# Side-chain recognition at the surface of a phage tail terminator

The target was a phage tail terminator family protein from Apilactobacillus. Its binding site combined a largely nonpolar strand surface (F35, I60, F62, A102, V104) with polar neighbors and loops bearing lysine, serine and acidic residues.

Target sequence: MLLELINSKLVDIFGENITIYRENVKAGFEEPAFFVPSSSIKSKPLLNKVYNIVYSCQVIYFPRPDHVNDDIESTELDLTFNFLDLKDYTVHNREFTKSDDALVFTFDIYGWVNPNKEGTKMKNLAN

Starting minibinder sequence: MTEYERAALAASAALNRNTPEGTDLAVALLNLLRKRQRRGTLTPEEEREVRRLHRRIEELMAAD

Co-folded model of the target and the binder:
């Protein structure tokens, strides 16, 4: 599952002691923390000879309250240099936005659909 | 369920829509809830902003 790959990648980059919230944030939560929405990942087919789907993904980081700007900057750099792939998927179109006192990180994952659902065929990927 | 717990659920729903407007509203609201957690209280202006952001999220979610 793509969301599980995102969580695993964040642990790889920042360590197992990092706090990650996935769906429902309670009124009290730890700081710093990542929020990885389970949102309906937006997909659209590419209308060419390649059956590709774009998954638009979002990760939100709530920094330490005493060093907001420095923590956001450091986290952005770590993501920039290390959040390059999710298992076999390449991470594309990485963008960082500071929204209030949080870092919003967006990116795209390109996948494809096997039209016959009997498996993935490399010939179909090349086309 | 408290007013703040309802606001947190609304913010979570907005984040799960994965849209720029929903995310900006949710982040602003969650940052006020983080501030409340640290200080124990919010100023009257901040309380008004929590309610405003919560209402705007509800309007956004209903429009779609």
């Amino acid at each position: 599952m793509l969301l599980e790959l995102i969580n695993s990648k964040l642990v790889d980059i920042f360590g197992e002691n990092i706090t990650i919230y996935r769906e429902n944030v309670k009124a009290g939560f730890e700081e710093p923390a990542f929020f990885v929405p389970s949102s309906s990942i937006k997909s659209k087919p590419l209308l060419n000879k390649v059956y590709n789907i774009v998954y638009s993904c979002q990760v939100i980081y709530f920094p330490r309250p005493d060093h907001v700007n420095d923590d956001i900057e450091s986290t952005e750099l770590d993501l920039t240099f290390n959040f390059l792939d999710l298992k076999d998927y390449t991470v594309h179109n990485r963008e960082f936005t500071k929204s209030d006192d949080a870092l919003v990180f967006t990116f795209d994952i390109y996948g494809w659909v096997n039209p016959n659902k009997e498996g993935t065929k490399m010939k179909n990927l090349a086309n | 369920m408290t007013e703040y717990e309802r606001a947190a659920l609304a913010a979570s729903a907005a984040l799960n829509r994965n849209t720029p407007e929903g995310t900006d509203l949710a982040v602003a609201l969650l940052n006020l809830l983080r501030k409340r957690q640290r200080r124990g209280t919010l100023t009257p202006e901040e309380e008004r902003e929590v309610r405003r952001l919560h209402r705007r999220i509800e309007e956004l979610m209903a429009a779609d």

Two binder helices and their connecting loop formed the interface. Every structure and effect described here was computed, and none was confirmed experimentally. Each mutant carried one binder substitution and was compared with the baseline, the best design up to that point.

## 1. A8S

Binder A8, in the first helix, rested against target K26. The predicted verdict on serine was inconsequential, and the baseline stood. S8 hydrogen-bonded to the target V25 backbone, but binder S12 lost its own bond there, so the changes may have cancelled.

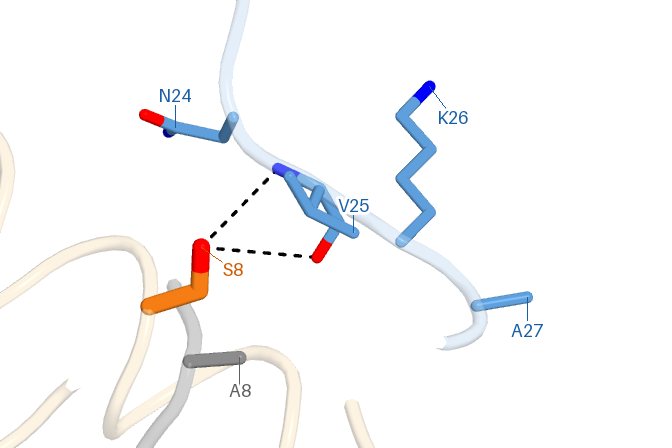
A8S beside target N24, V25, K26 and A27, with the old side chain gray, the new one orange and target residues blue. Only one of the repeated predictions is pictured each time, with dashes for its possible hydrogen bonds; the text follows the consensus of the predictions, so the two can differ.

## 2. L30D

Binder L30, in the second helix, lay against target V25, F29 and F62. With aspartate, predicted binding was far weaker than the baseline's. No reliable pose emerged. Burying a short, charged side chain among nonpolar groups was probably too costly.

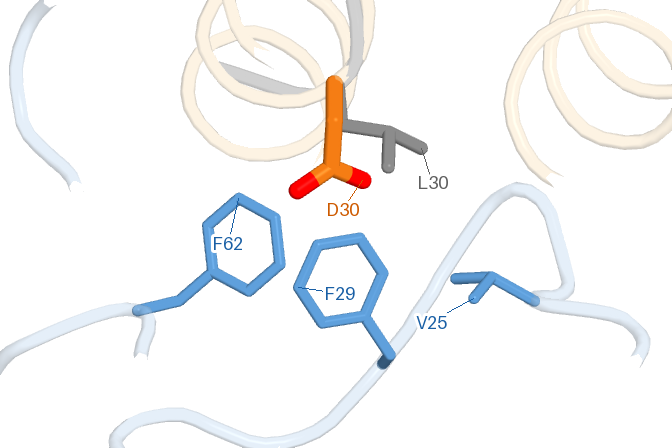
L30D superposed on the baseline pose, with target V25, F29 and F62.

## 3. R38K

Binder R38, in the second helix, formed a salt bridge with target E31 and touched P65. Following substitution by lysine, the complex showed essentially unchanged predicted binding, and arginine stayed. The pose shifted but the salt bridge survived, suggesting that either positive side chain could serve.

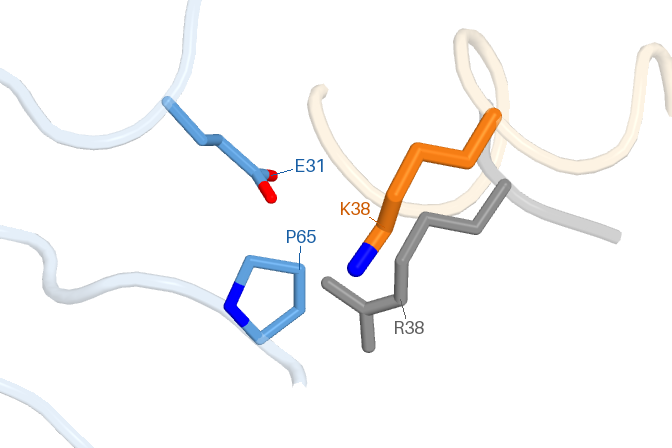
R38K with target E31 and P65.

## 4. N18Y

Binder N18, in the connecting loop, hydrogen-bonded to the target S56 backbone and leaned on Q58. Computationally, tyrosine looked like an even exchange, and it was not retained. Its ring spread across target S39, S56, C57, Q58 and T106, perhaps compensating for the lost hydrogen bond.

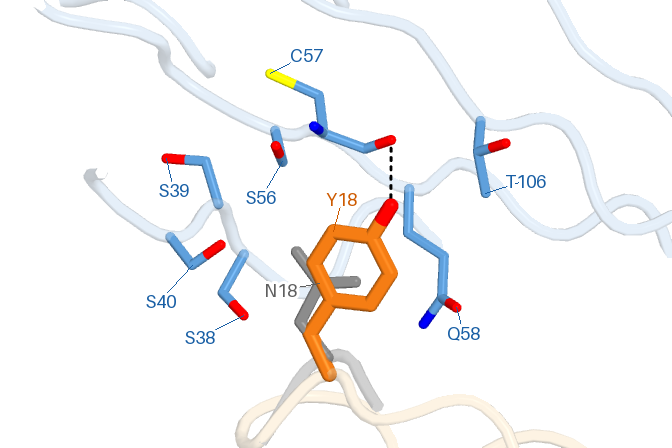
N18Y with target S39, S56, C57, Q58 and T106.

## 5. N18D

Aspartate next replaced the same asparagine, the partner of target S56 and Q58. Modelled binding became much worse, and the mutant could not be placed with confidence. Although similar in shape, aspartate adds charge and lacks the amide hydrogens that a backbone carbonyl can accept, a plausible cause.

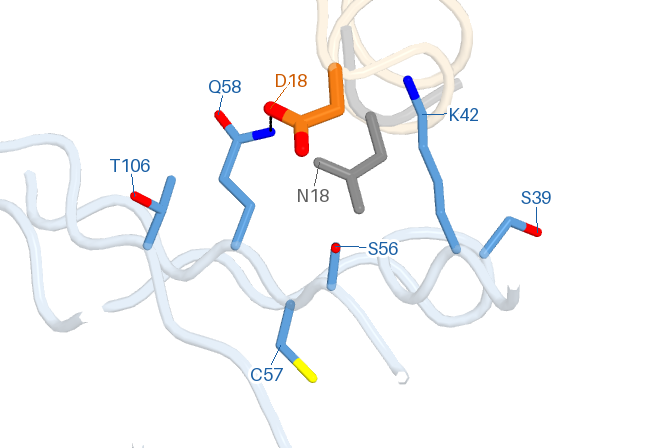
N18D with target K42, S56, C57 and Q58.

## 6. V27A

Binder V27, in the second helix, nestled against target S99 and A102. The computed verdict on alanine was strongly detrimental. The complex had no dependable pose, possibly because a lone methyl group left the space between helix and strands underfilled.

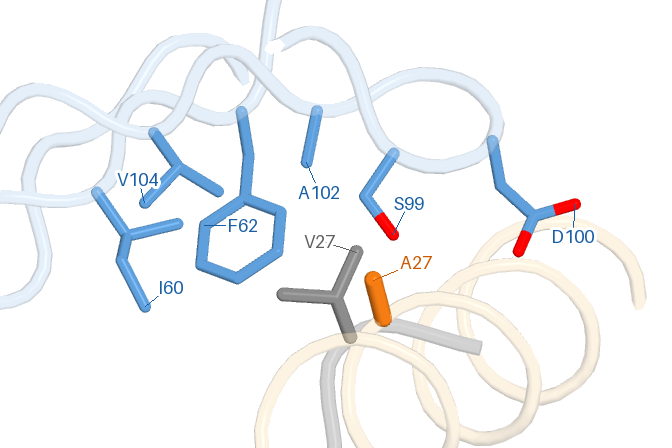
V27A with target I60, F62, S99, A102 and V104.

## 7. L30K

Lysine replaced binder L30, the neighbor of target V25, F29 and F62. Predicted binding was on par with the baseline, which remained in place. K30 lay against target F35 and F62. Unlike aspartate, lysine could presumably offer the rings a long hydrocarbon stem while holding its charge clear.

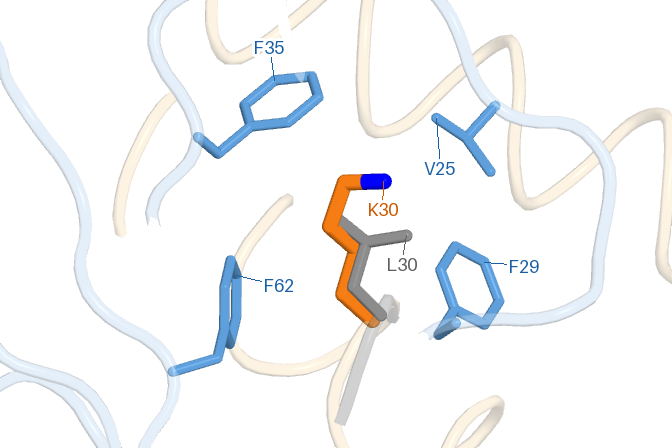
L30K with target V25, F29, F35 and F62.

## 8. E5F

Binder E5, in the first helix, only grazed target A27. Following substitution by phenylalanine, predicted binding was severely impaired. No credible pose was found, and the sparse original contact did not explain so large an effect.

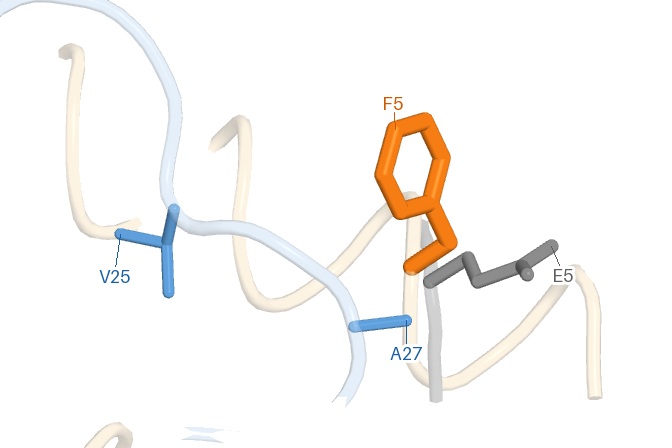
E5F with target V25 and A27.

## 9. N18G

Glycine removed the binder N18 side chain that met target S56 and Q58. In the prediction this was a downgrade. G18 scarcely reached Q58, and binder L15 and T23 also lost contacts with that residue. Without a side chain, the loop may have become too mobile to position its neighbors.

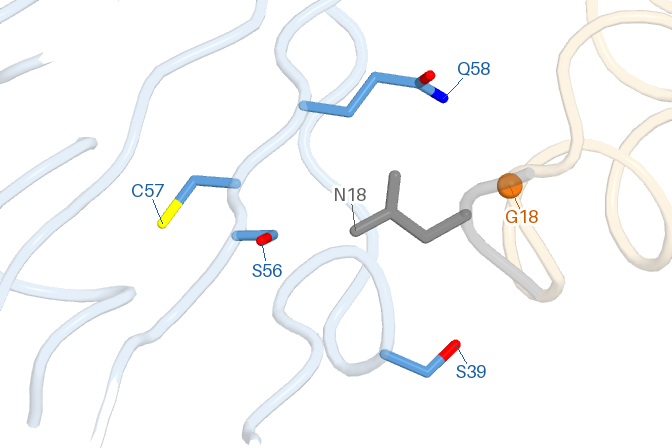
N18G with target S39, S56, C57 and Q58.

## 10. R34Q

Binder R34, in the second helix, touched target F29 and F62, formed a salt bridge with E31 and hydrogen-bonded to the P63 backbone. With glutamine, predicted binding improved, and this mutant became the baseline. Q34 hydrogen-bonded to the target backbone at G28 and F29 while still touching E31. The shorter, neutral amide apparently suited this loop well enough to outweigh the lost salt bridge.

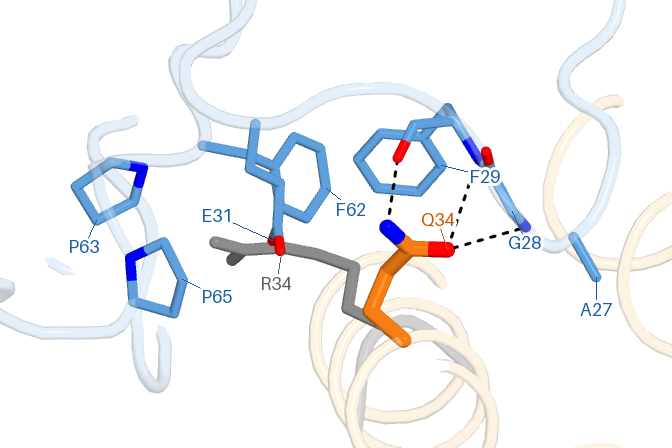
R34Q with target G28, F29, E31, F62 and P63.

## 11. A8S

In the new baseline, binder A8 touched target K26 and A27. The predicted verdict on serine was beneficial, and it was carried forward alongside R34Q. S8 again bonded to the target V25 backbone, this time with no contacts lost elsewhere. That difference may explain why a previously neutral substitution now helped.

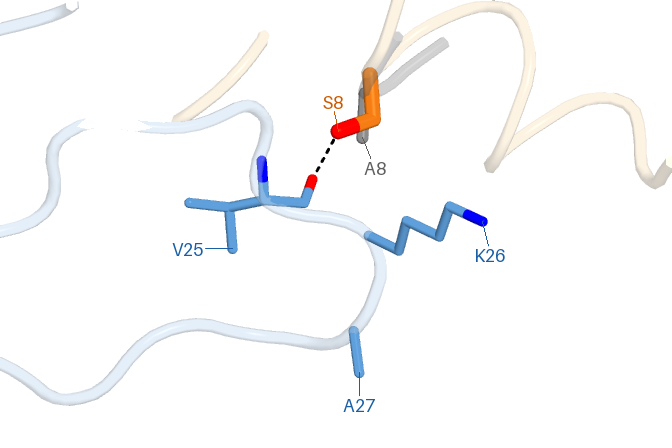
A8S with target V25, K26 and A27.

## 12. A28E

Binder A28, in the second helix, made only marginal contact with target D100. With glutamate, computed binding was much weaker than the baseline's. The pose was left uncertain, but repulsion between neighboring carboxylates was a likely cause.

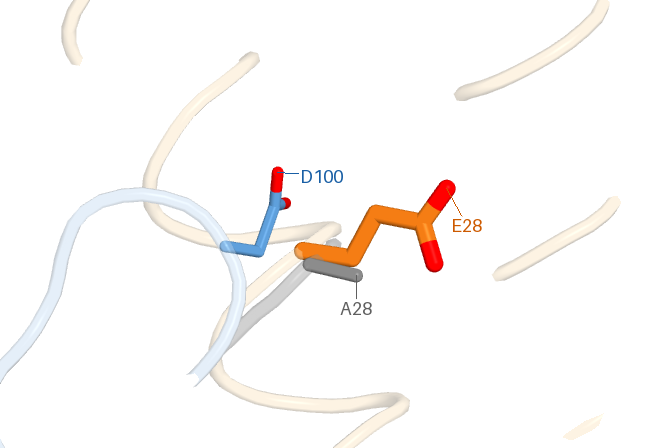
A28E with target D100.

## 13. V27M

Binder V27 now sat against target F62, S99 and A102. Following substitution by methionine, the complex showed greatly impaired predicted binding and no trustworthy pose. Together with the alanine mutant, this suggested a space closely matched to valine, tolerating neither a smaller nor a longer side chain.

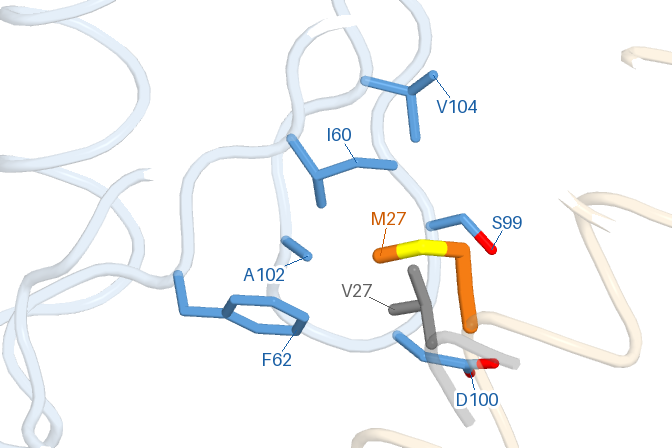
V27M with target I60, F62, S99, A102 and V104.

## 14. L30F

Binder L30 contacted target F29 and F62 in this baseline. Computationally, phenylalanine looked like an upgrade, and it joined A8S and R34Q. F30 kept both partners and reached target F35, probably filling the aromatic cluster more fully. Binder M1 and E5 also gained contact with target K26.

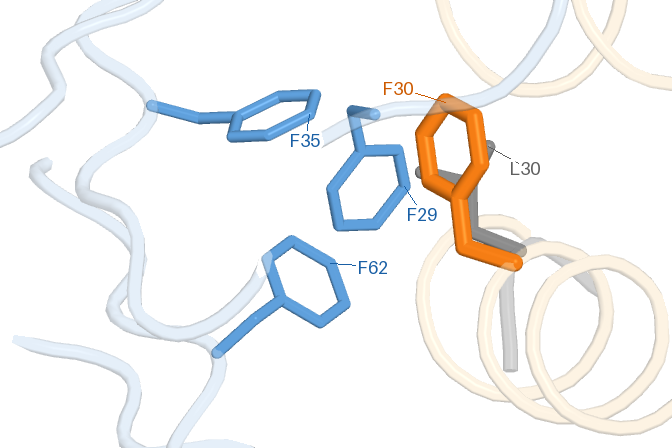
L30F with target F29, F35 and F62.

## 15. Q34R

Arginine was restored in place of binder Q34, which bonded to the target F29 backbone and touched F29 and E31. Predicted binding fell sharply, so glutamine stayed. R34 regained its salt bridge with target E31 and its bond to P63, but binder M1, S8 and L9 lost contact with target K26. Accommodating arginine may have unseated the first helix.

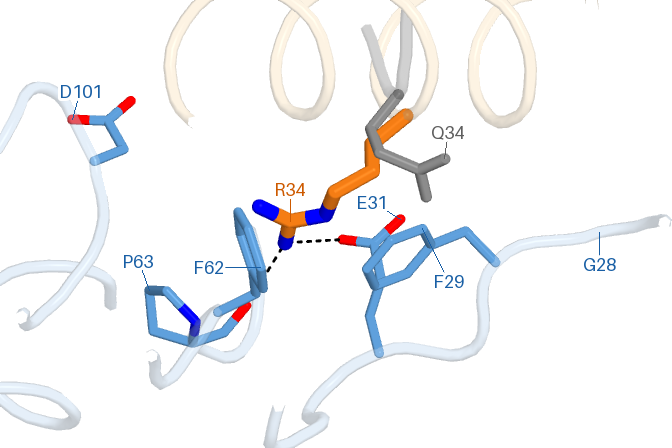
Q34R with target G28, F29, E31, F62 and P63.

## 16. T23V

Binder T23, in the second helix, hydrogen-bonded to target Q58 and touched V104. The computed verdict on valine was strongly detrimental. V23 merely brushed target Q58, I60 and V104, while binder L15 and N18 lost their bonds to target Q58 and S56, respectively. Since valine resembles threonine in shape, the missing hydroxyl was the likely cause.

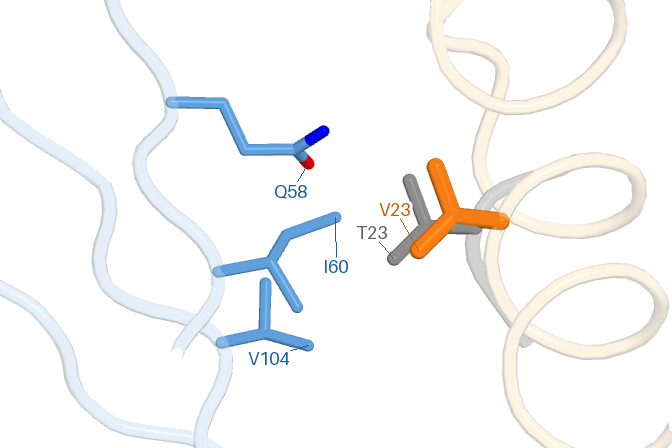
T23V with target Q58, I60 and V104.

## 17. N18L

Binder N18 by now hydrogen-bonded to the target backbone at S40 and S56, and to K42 through its own backbone. With leucine, predicted binding was far weaker than the baseline's. L18 touched target S40, I41, K42 and Q58 but made none of those bonds. Its packing apparently could not compensate as tyrosine's broad ring had in the starting design.

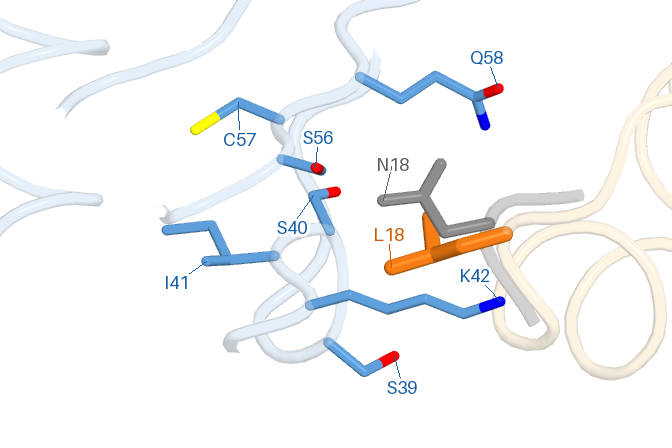
N18L with target S40, I41, K42, S56 and Q58.

## The resulting design

The best design carried A8S, L30F and R34Q. It had a confidently modelled interface and was predicted to bind far better than the starting design.

Final sequence: MTEYERASLAASAALNRNTPEGTDLAVALFNLLQKRQRRGTLTPEEEREVRRLHRRIEELMAAD

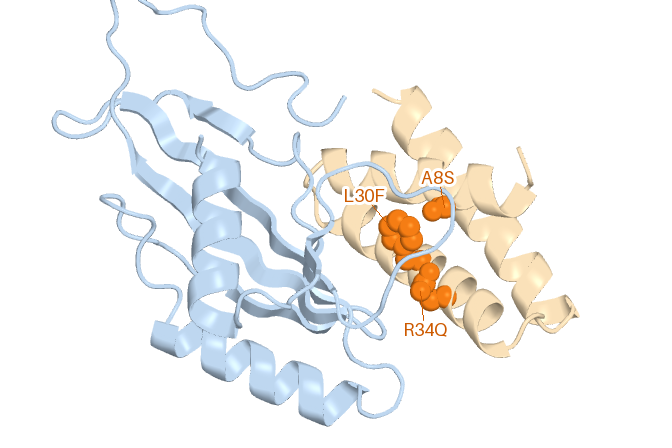
The final complex, with the target pale blue, the binder pale orange and side chains differing from the start as orange spheres.

## What the target wanted from a binder

The predictions favored a closely fitted nonpolar center. Binder position 30 did best with an aromatic ring among target F29, F35 and F62, and position 27 with a compact valine against F62, S99 and A102. Binder L15 covered target F35, P37 and I60, although it was never varied.

Around that center, the predictions favored neutral hydrogen-bonding side chains: binder T23 for target Q58, and N18, Q34 and S8 for the target backbone, with serine helping only after R34Q. Either arginine or lysine at binder position 38 paired with target E31.

The computed results argued against acidic residues at binder positions 18, 28 and 30, alanine or methionine at 27, glycine or leucine at 18, valine at 23 and phenylalanine at 5. They also disfavored arginine at 34, despite its salt bridge.